Scientist: The target is acyl-CoA-binding protein from Mycenaceae, and the binder is a nanobody. Residues are counted straight along each chain.
Target sequence: MAKEKFEAATEIAKNLPRHASLKRSGDDALYLYGYYMQATAGDNNTPRPGASLKAKWDAWNSAKGTPKEKACTMYVERVVKILTAAGDPESKRYLAQIEAAK
Starting binder sequence: QVQLQESGGGLVQAGGSLRLSCAASGRTSSIYRMGWFRQAPGKEREFVATISWRDGSTYYTDSVKGRFTISRDNAKNTVYLQMNSLKPDDTAVYYCAADTDPGFFSPAEEMYDYWGQGTQVTVSS

Predicted starting complex, target first:
Amino acid sequence: MAKEKFEAATEIAKNLPRHASLKRSGDDALYLYGYYMQATAGDNNTPRPGASLKAKWDAWNSAKGTPKEKACTMYVERVVKILTAAGDPESKRYLAQIEAAK
Amino acid sequence: QVQLQESGGGLVQAGGSLRLSCAASGRTSSIYRMGWFRQAPGKEREFVATISWRDGSTYYTDSVKGRFTISRDNAKNTVYLQMNSLKPDDTAVYYCAADTDPGFFSPAEEMYDYWGQGTQVTVSS
Repeated sequence: MAKEKFEAATEIAKNLPRHASLKRSGDDALYLYGYYMQATAGDNNTPRPGASLKAKWDAWNSAKGTPKEKACTMYVERVVKILTAAGDPESKRYLAQIEAAK
Repeated sequence: QVQLQESGGGLVQAGGSLRLSCAASGRTSSIYRMGWFRQAPGKEREFVATISWRDGSTYYTDSVKGRFTISRDNAKNTVYLQMNSLKPDDTAVYYCAADTDPGFFSPAEEMYDYWGQGTQVTVSS
């Protein structure tokens, strides 16, 4: 259930930046990246990189200790929050896709 | 490590065209997405265009849609930015950037891991 919704949300997130009514911020992108990595790779046990790679590393490291299934939930809930705030017909269709995923 | 080298910048009259190139070297097999950002004097760096290495899909900031085209040559590990109908407002340093992590497109510059040194584009009126 969480895995199926996570897979649906990751496919939808590919199109989020193209959706004209959605606000795109670095915070949302980094949050989604962090929980994506936590869900798929687990804890960040890598050395902290130089400044050009630091924001992504920090986002993943912030999710450290979150079980992979809960990381899927964190990711899905943020995608749902973004789509709910947008509220347009296309976002409502994406919300229905996530809800229907099994 | 990925290194990025931009070329093709210069001075052009308004209404003119330029083609920028960005060649990637190093661990280029790890590239998932490449794009262009620009920084005008006194302004923050802003997203211009991006192309996915996996499926070729593109995304443009609104101010360049219909005038700029991003394309790729995966065999040469190179992306191009064809800039047509140039305006003085397009004057900026143009940066090539690469995202080498799996995941999702975002126009936020924090999502791009590697950057070129920039190439100047100046559009005179």
The structures are computed models, and whether a mutation helps, hurts or leaves binding alone is likewise a computed judgement, not a measurement.

Scientist: The first step joins Tyr59 to Ile in CDR2 with Met111 to Tyr in CDR3. Tyr59 hydrogen-bonds to the target's Arg24 and the backbone of Pro17, and packs on Pro17 and Arg18. Met111 packs on the target's Ala29, Leu30, Tyr33 and Lys56, and its backbone hydrogen-bonds to Lys56. True or false: the pair is predicted to make the nanobody a weaker binder.

Colleague: True, it is predicted to become weaker, so the starting design stays the incumbent. The model gives no trustworthy placement for the new side chains. Isoleucine cannot replace tyrosine's side-chain hydrogen bonds, which may be part of the cost, but the two mutations are not separated.

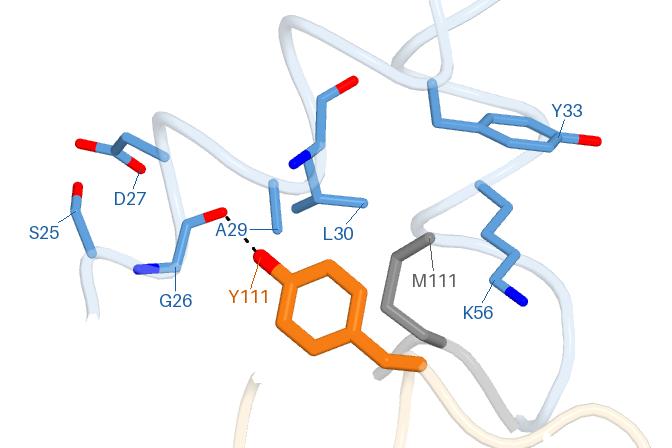
Close-up of Met111 to Tyr (old side chain gray, new one orange) with target residues (blue) Ser25, Gly26, Asp27, Ala29, Leu30, Tyr33 and Lys56. In every panel, a dashed line is a polar contact in that particular model; only those that persist from model to model count as bonds in the text.

Scientist: Next, Thr58 to Glu in CDR2 comes with Met111 to Gln. Thr58 only grazes the target's Arg18; Met111 has the contacts just described. What's the predicted binding verdict?

Colleague: Unfavorable: weaker binding is expected, and the incumbent stays. Again the interface is too uncertain to read new contacts. Glutamine is polar where methionine lay against Ala29 and Leu30, a plausible penalty, though Glu58 could share the blame.

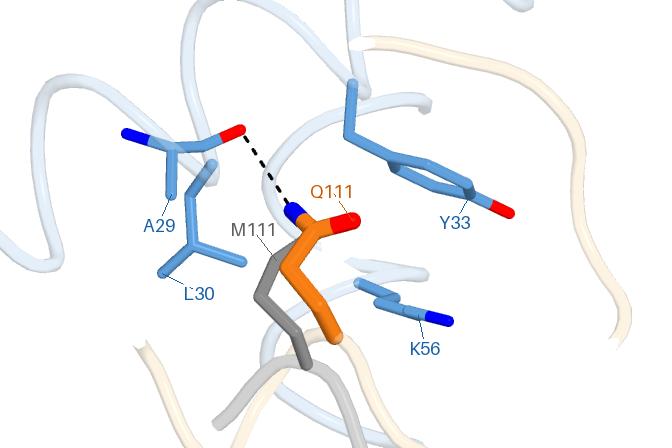
Close-up of Met111 to Gln with target residues Ala29, Leu30, Tyr33 and Lys56.

Scientist: Now a single mutation in CDR3, Pro107 to Asp. The proline packs on the target's Pro17 and Arg24. I'd be thankful to know whether this variant is predicted to lose or gain affinity relative to the incumbent.

Colleague: It is predicted to gain affinity, and it becomes the incumbent. Asp107 forms a salt bridge with Arg24, its side chain hydrogen-bonds to the backbone of Arg18, and it packs on Pro17 and Arg18. The likely reason is charge: an acid suits this basic patch. The pose also shifts, with the binder's Pro102 now packing on Tyr33 and Met37 while Asp101 lets go of Tyr33 and Lys56.

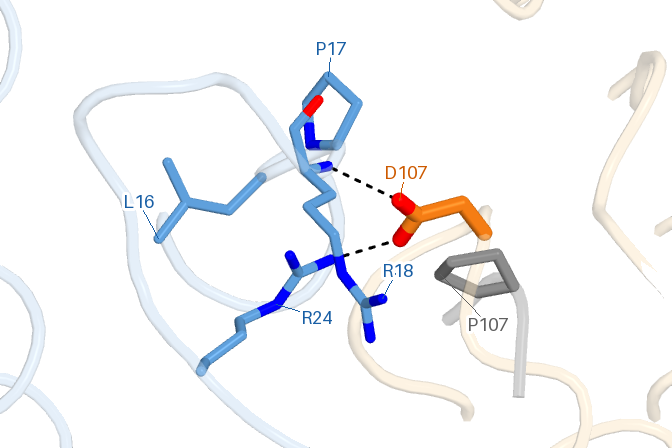
Close-up of Pro107 to Asp with target residues Leu16, Pro17, Arg18 and Arg24.

Scientist: From there, Arg33 to Ser in CDR1. Arg33 sits at the edge, in slight contact with the target's Lys14. True or false: this is predicted to weaken the binder.

Colleague: True, weaker binding is predicted, and the incumbent is unchanged. Ser33 holds no steady contact. The binder shifts again: Asp101 returns to Tyr33 and Lys56, while Pro102 leaves Tyr33 and Met37. Arg33's own contact was too slight to explain the loss, so the shift may matter more.

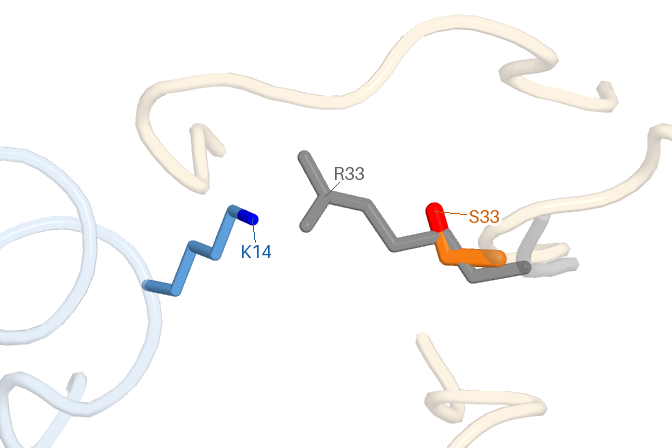
Close-up of Arg33 to Ser with target residue Lys14.

Scientist: The following step pairs Ser57 to Met in CDR2 with Ser106 to Thr in CDR3. Ser57 has no steady contact; Ser106 lies lightly against the target's Lys14, Leu16 and Pro17. What's the predicted verdict on binding?

Colleague: Favorable: stronger binding is predicted, and both mutations are carried forward. Thr106 packs on Asn15, but Met57 still finds no steady partner. Meanwhile Phe105 loses its packing on Ala13 and Ile82, and Asp107 loses its salt bridge with Arg24. The contacts don't account for the gain.

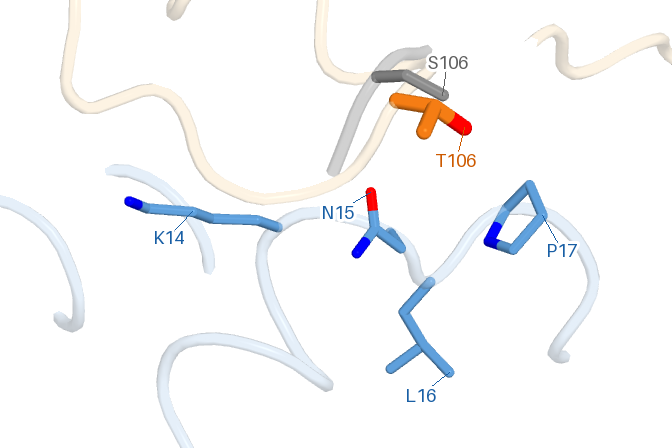
Close-up of Ser106 to Thr with target residues Lys14, Asn15, Leu16 and Pro17.

Scientist: Next come two CDR3 neighbours, Phe104 to Gly and Phe105 to Glu. Phe104 packs on the target's Ala13, Lys14, Leu32, Tyr33, Tyr36 and Tyr75. Phe105 packs on Leu16, Leu22, Asp28, Ala29 and Leu32, and shares a backbone-to-backbone hydrogen bond with Ala13. Does the double variant lose or gain predicted affinity?

Colleague: It loses a great deal of predicted affinity, and the incumbent stays. No dependable interface is left to describe. Glycine has no side chain to pack, and glutamate brings a charge to a largely nonpolar pocket, so both changes plausibly hurt.

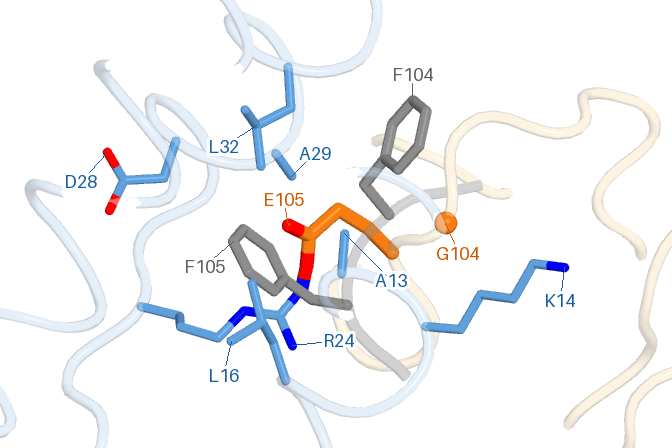
Close-up of Phe104 to Gly and Phe105 to Glu with target residues Ala13, Lys14, Leu16, Arg24, Asp28, Ala29 and Leu32.

Scientist: Then Tyr59 to Gly with Phe105 to Leu. In the incumbent, Tyr59 hydrogen-bonds to and packs on the target's Asn15; Phe105 is as just described. True or false: the pair is predicted to bind more weakly.

Colleague: False; predicted binding barely shifts, and the incumbent is kept. Gly59 has no steady contact. Leu105 keeps the backbone hydrogen bond and all the packing except that on Leu22, probably because leucine is also nonpolar.

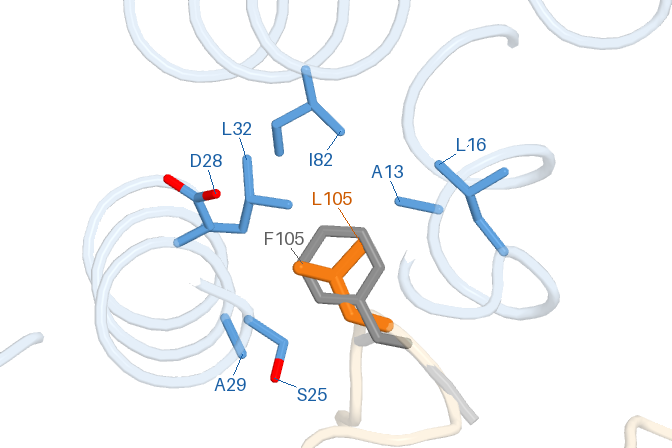
Close-up of Phe105 to Leu with target residues Ala13, Leu16, Ser25, Asp28, Ala29, Leu32 and Ile82.

Scientist: Tyr59 to Pro is tried with Gly103 to Ala in CDR3. Tyr59 still engages Asn15, and Gly103 just grazes Lys14. What's the predicted verdict?

Colleague: Unfavorable: much weaker binding is predicted, and the incumbent stays. Neither new residue has a steady contact. Elsewhere, Arg33 loses a hydrogen bond to Lys14's backbone and Phe104 loses Leu32 and Tyr33, though Asp101 regains Tyr33 and Lys56. Gly59 was tolerated alongside Leu105, so a missing tyrosine alone seems a poor explanation; proline's rigidity may contribute.

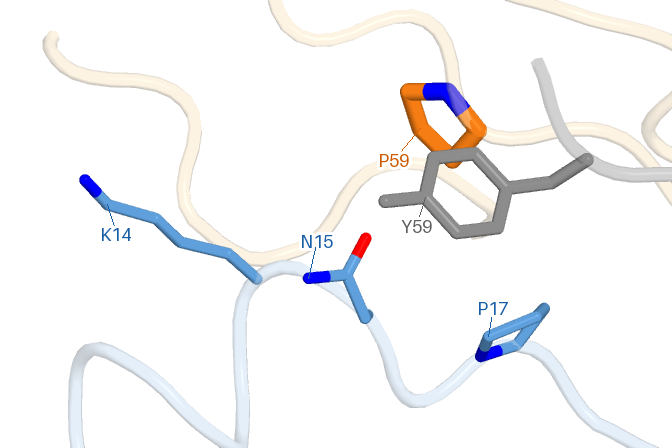
Close-up of Tyr59 to Pro with target residues Lys14, Asn15 and Pro17.

Scientist: Position 59 again: Tyr59 to Gln, with Asp99 to Leu in CDR3. Tyr59 engages Asn15, and Asp99 currently has no steady contact. Does this variant lose or gain predicted affinity?

Colleague: It gains predicted affinity and becomes the incumbent. Gln59 lies lightly near Lys14, Asn15, Leu16, Pro17, Arg18 and Arg24, and Leu99 near Lys56. Phe47, in the framework, now packs on Arg18, Met57 on Asn15 and Asp101 on Tyr33, while Thr106 leaves Asn15. These contacts may help, but the pair doesn't show which mutation matters.

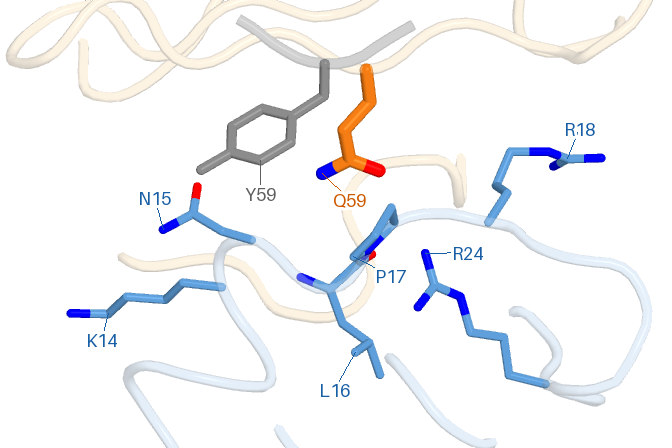
Close-up of Tyr59 to Gln with target residues Lys14, Asn15, Leu16, Pro17, Arg18 and Arg24.

Scientist: Now two acids together: Arg33 to Asp and Gly103 to Asp. Arg33 hydrogen-bonds to the target's Asn15, and Gly103 lightly meets Ala13 and Lys14. True or false: they are predicted to weaken the binder.

Colleague: True, and by a wide margin in the prediction, so the incumbent remains. Asp33 has no steady contact, and Asp103 merely skims Lys14 without a salt bridge. The pose moves: Phe47 leaves Arg18, Met57 swaps Asn15 for Arg18, and Asp101 loses its hydrogen bond to Tyr33. Opposite charge nearby evidently isn't enough here.

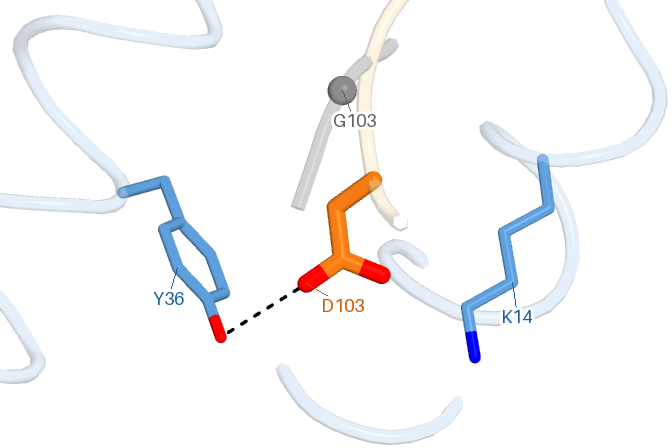
Close-up of Gly103 to Asp with target residues Lys14 and Tyr36.

Scientist: Next, Asp101 to Gln and Asp107 to Gln, both in CDR3. Asp101 hydrogen-bonds to and packs on Tyr33 and bridges to Lys56; Asp107 packs on Arg18 and forms salt bridges with Arg18 and Arg24. What's the predicted verdict?

Colleague: Unfavorable: far weaker binding is predicted, with no change of incumbent. Gln101 keeps its Tyr33 contacts. Gln107 packs on Pro17 and Arg18 and hydrogen-bonds to Arg18 through both backbone and side chain. But glutamine is uncharged, so the salt bridges at both positions vanish, a likely cost that the pair cannot assign to either one.

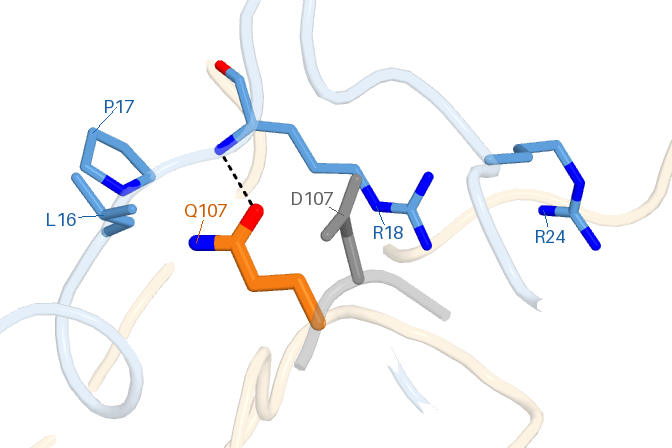
Close-up of Asp107 to Gln with target residues Leu16, Pro17, Arg18 and Arg24.

Scientist: Phe105 to Tyr comes with Glu110 to Trp, again in CDR3. Phe105 now packs on Ala13, Leu16, Arg24, Asp28, Ala29, Leu32 and Ile82 and keeps its backbone bond to Ala13. Glu110 packs on Leu30. Is predicted affinity lost or gained?

Colleague: Lost, heavily, by the prediction; the incumbent holds. Tyr105 packs only on Ser25 and Ala29, without the Ala13 hydrogen bond, and Trp110 packs on Gly26 and Ala29. Tyrosine's polar hydroxyl may suit the pocket poorly, though Trp110 could also be responsible.

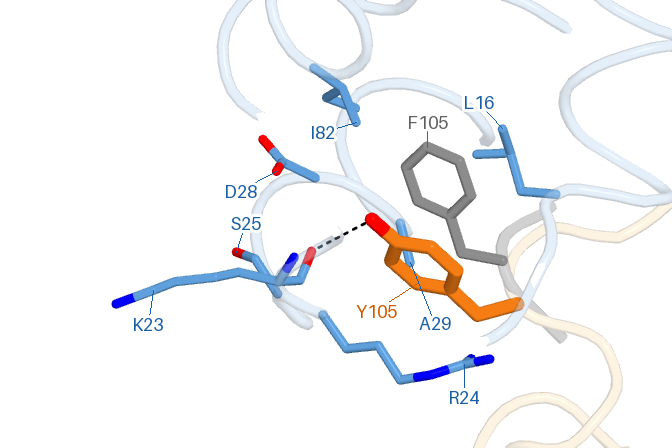
Close-up of Phe105 to Tyr with target residues Leu16, Lys23, Arg24, Ser25, Asp28, Ala29 and Ile82.

Scientist: A single mutation follows: Ala108 to Ile in CDR3. The alanine lightly meets Gly26 and Ala29. True or false: this is predicted to weaken binding.

Colleague: True, weaker binding is predicted, and the incumbent stays. Ile108 packs on Ser25 and Ala29, so it touches more yet fares worse. Its extra bulk may be hard to accommodate, but the contacts don't prove that.

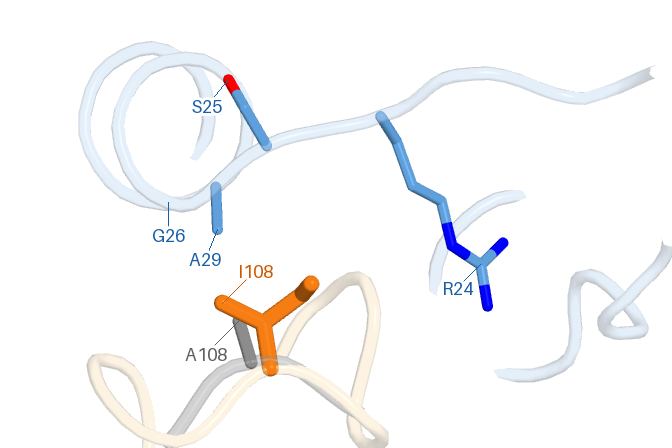
Close-up of Ala108 to Ile with target residues Arg24, Ser25, Gly26 and Ala29.

Scientist: Met57 to Tyr is paired with Phe105 to Trp. Met57 packs on Asn15, and Phe105 fills the pocket as before. What's the predicted verdict?

Colleague: Unfavorable: much weaker binding is predicted, and the incumbent stays. Tyr57 still packs on Asn15. Trp105 keeps Leu16, Arg24, Asp28, Ala29 and Ile82 but loses Leu32 and both contacts with Ala13. Tryptophan may simply be too large, though Tyr57 isn't cleared.

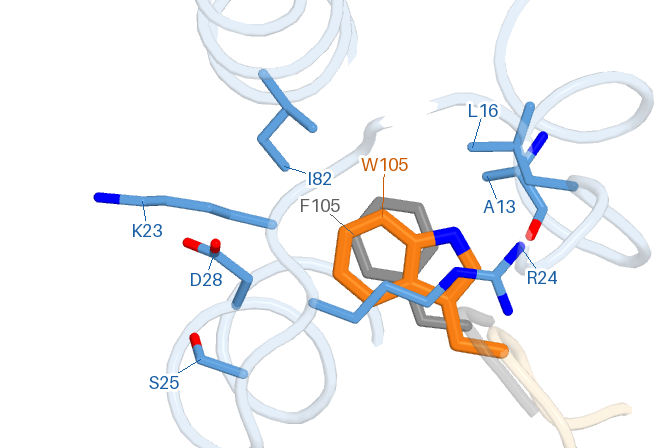
Close-up of Phe105 to Trp with target residues Ala13, Leu16, Lys23, Arg24, Ser25, Asp28 and Ile82.

Scientist: Then Phe105 to Leu alone, from the same phenylalanine contacts. Does it lose or gain predicted affinity?

Colleague: Neither, to any real extent, in the prediction; the incumbent keeps Phe105. Leu105 retains the backbone hydrogen bond to Ala13 and packs on Leu16, Arg24, Asp28, Ala29 and Leu32, giving up packing on Ala13 and Ile82. Its nonpolar character probably preserves enough of the fit.

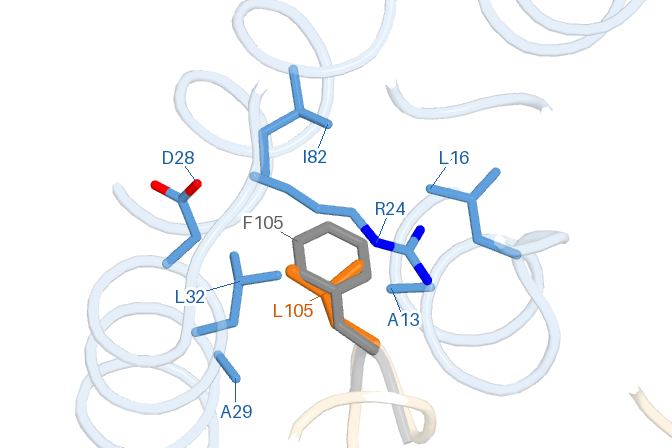
Close-up of Phe105 to Leu with target residues Ala13, Leu16, Arg24, Asp28, Ala29, Leu32 and Ile82.

Scientist: Next, Asp101 to Phe with Pro102 to Ile. Asp101 has its Tyr33 contacts and Lys56 salt bridge; Pro102 packs on Tyr36. True or false: the pair is predicted to weaken the binder.

Colleague: False, it is predicted to become stronger, and it is the new incumbent. Phe101 packs on Met37. Ile102 packs on Lys14, Tyr33 and Tyr36, and its backbone hydrogen-bonds to Lys56. Nonpolar side chains probably suit this surface well enough to offset the lost salt bridge.

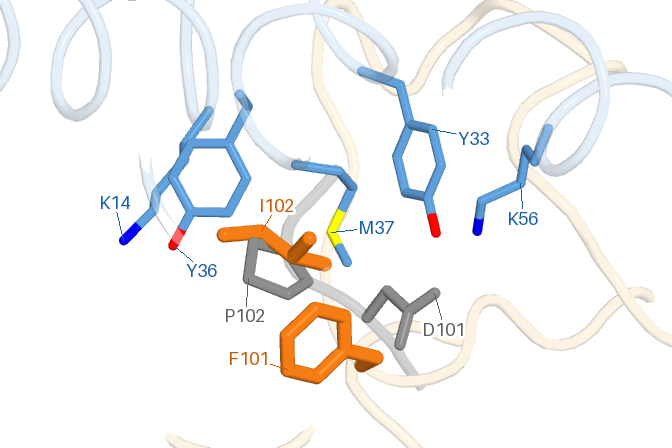
Close-up of Asp101 to Phe and Pro102 to Ile with target residues Lys14, Tyr33, Tyr36, Met37 and Lys56.

Scientist: Which design stands at the end?

Colleague: This last incumbent is the overall best, predicted to bind far better than the start. It carries Met57, Gln59, Leu99, Phe101, Ile102, Thr106 and Asp107.
Final binder sequence: QVQLQESGGGLVQAGGSLRLSCAASGRTSSIYRMGWFRQAPGKEREFVATISWRDGMTQYTDSVKGRFTISRDNAKNTVYLQMNSLKPDDTAVYYCAALTFIGFFTDAEEMYDYWGQGTQVTVSS

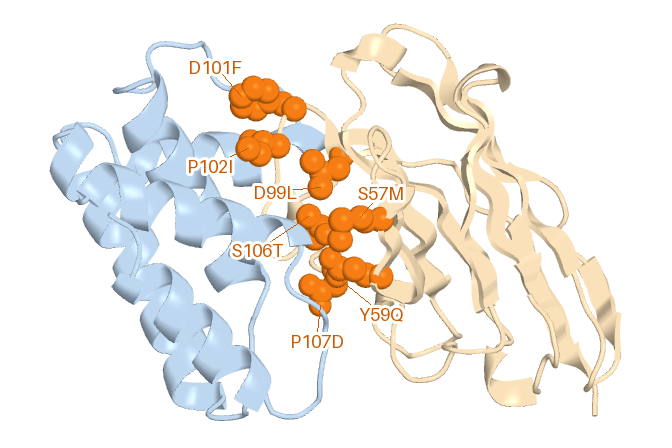
The whole final complex, target pale blue and binder pale orange, with side chains that differ from the start as orange spheres.

Scientist: So what does this target want from a binder?

Colleague: The predictions favor a nonpolar CDR3 core with an acid beside it. Position 105 wants phenylalanine or leucine against Leu16, Ala29 and Leu32; glutamate, tyrosine and tryptophan all fell in losing pairs. Phe104 fills the neighbouring surface around Tyr33, Tyr36 and Tyr75, and its one replacement, glycine, failed alongside Glu105. Positions 101 and 102 favor phenylalanine and isoleucine as a pair, near Tyr36 and Met37.

At 107, aspartate suits Arg18 and Arg24: it won alone, and glutamine there lost, though with Gln101. Met111 is best kept, since tyrosine and glutamine each lost in company. Keep Arg33 too: serine lost alone, and aspartate lost in a pair. Position 59 accepts glutamine, while isoleucine and proline sat in losing pairs. Position 108 should stay small, and Gly103 is safest untouched, though both its replacements had partners. Above all, avoid charge or excess bulk in the 105 pocket, and don't count on added contacts alone to improve predicted binding.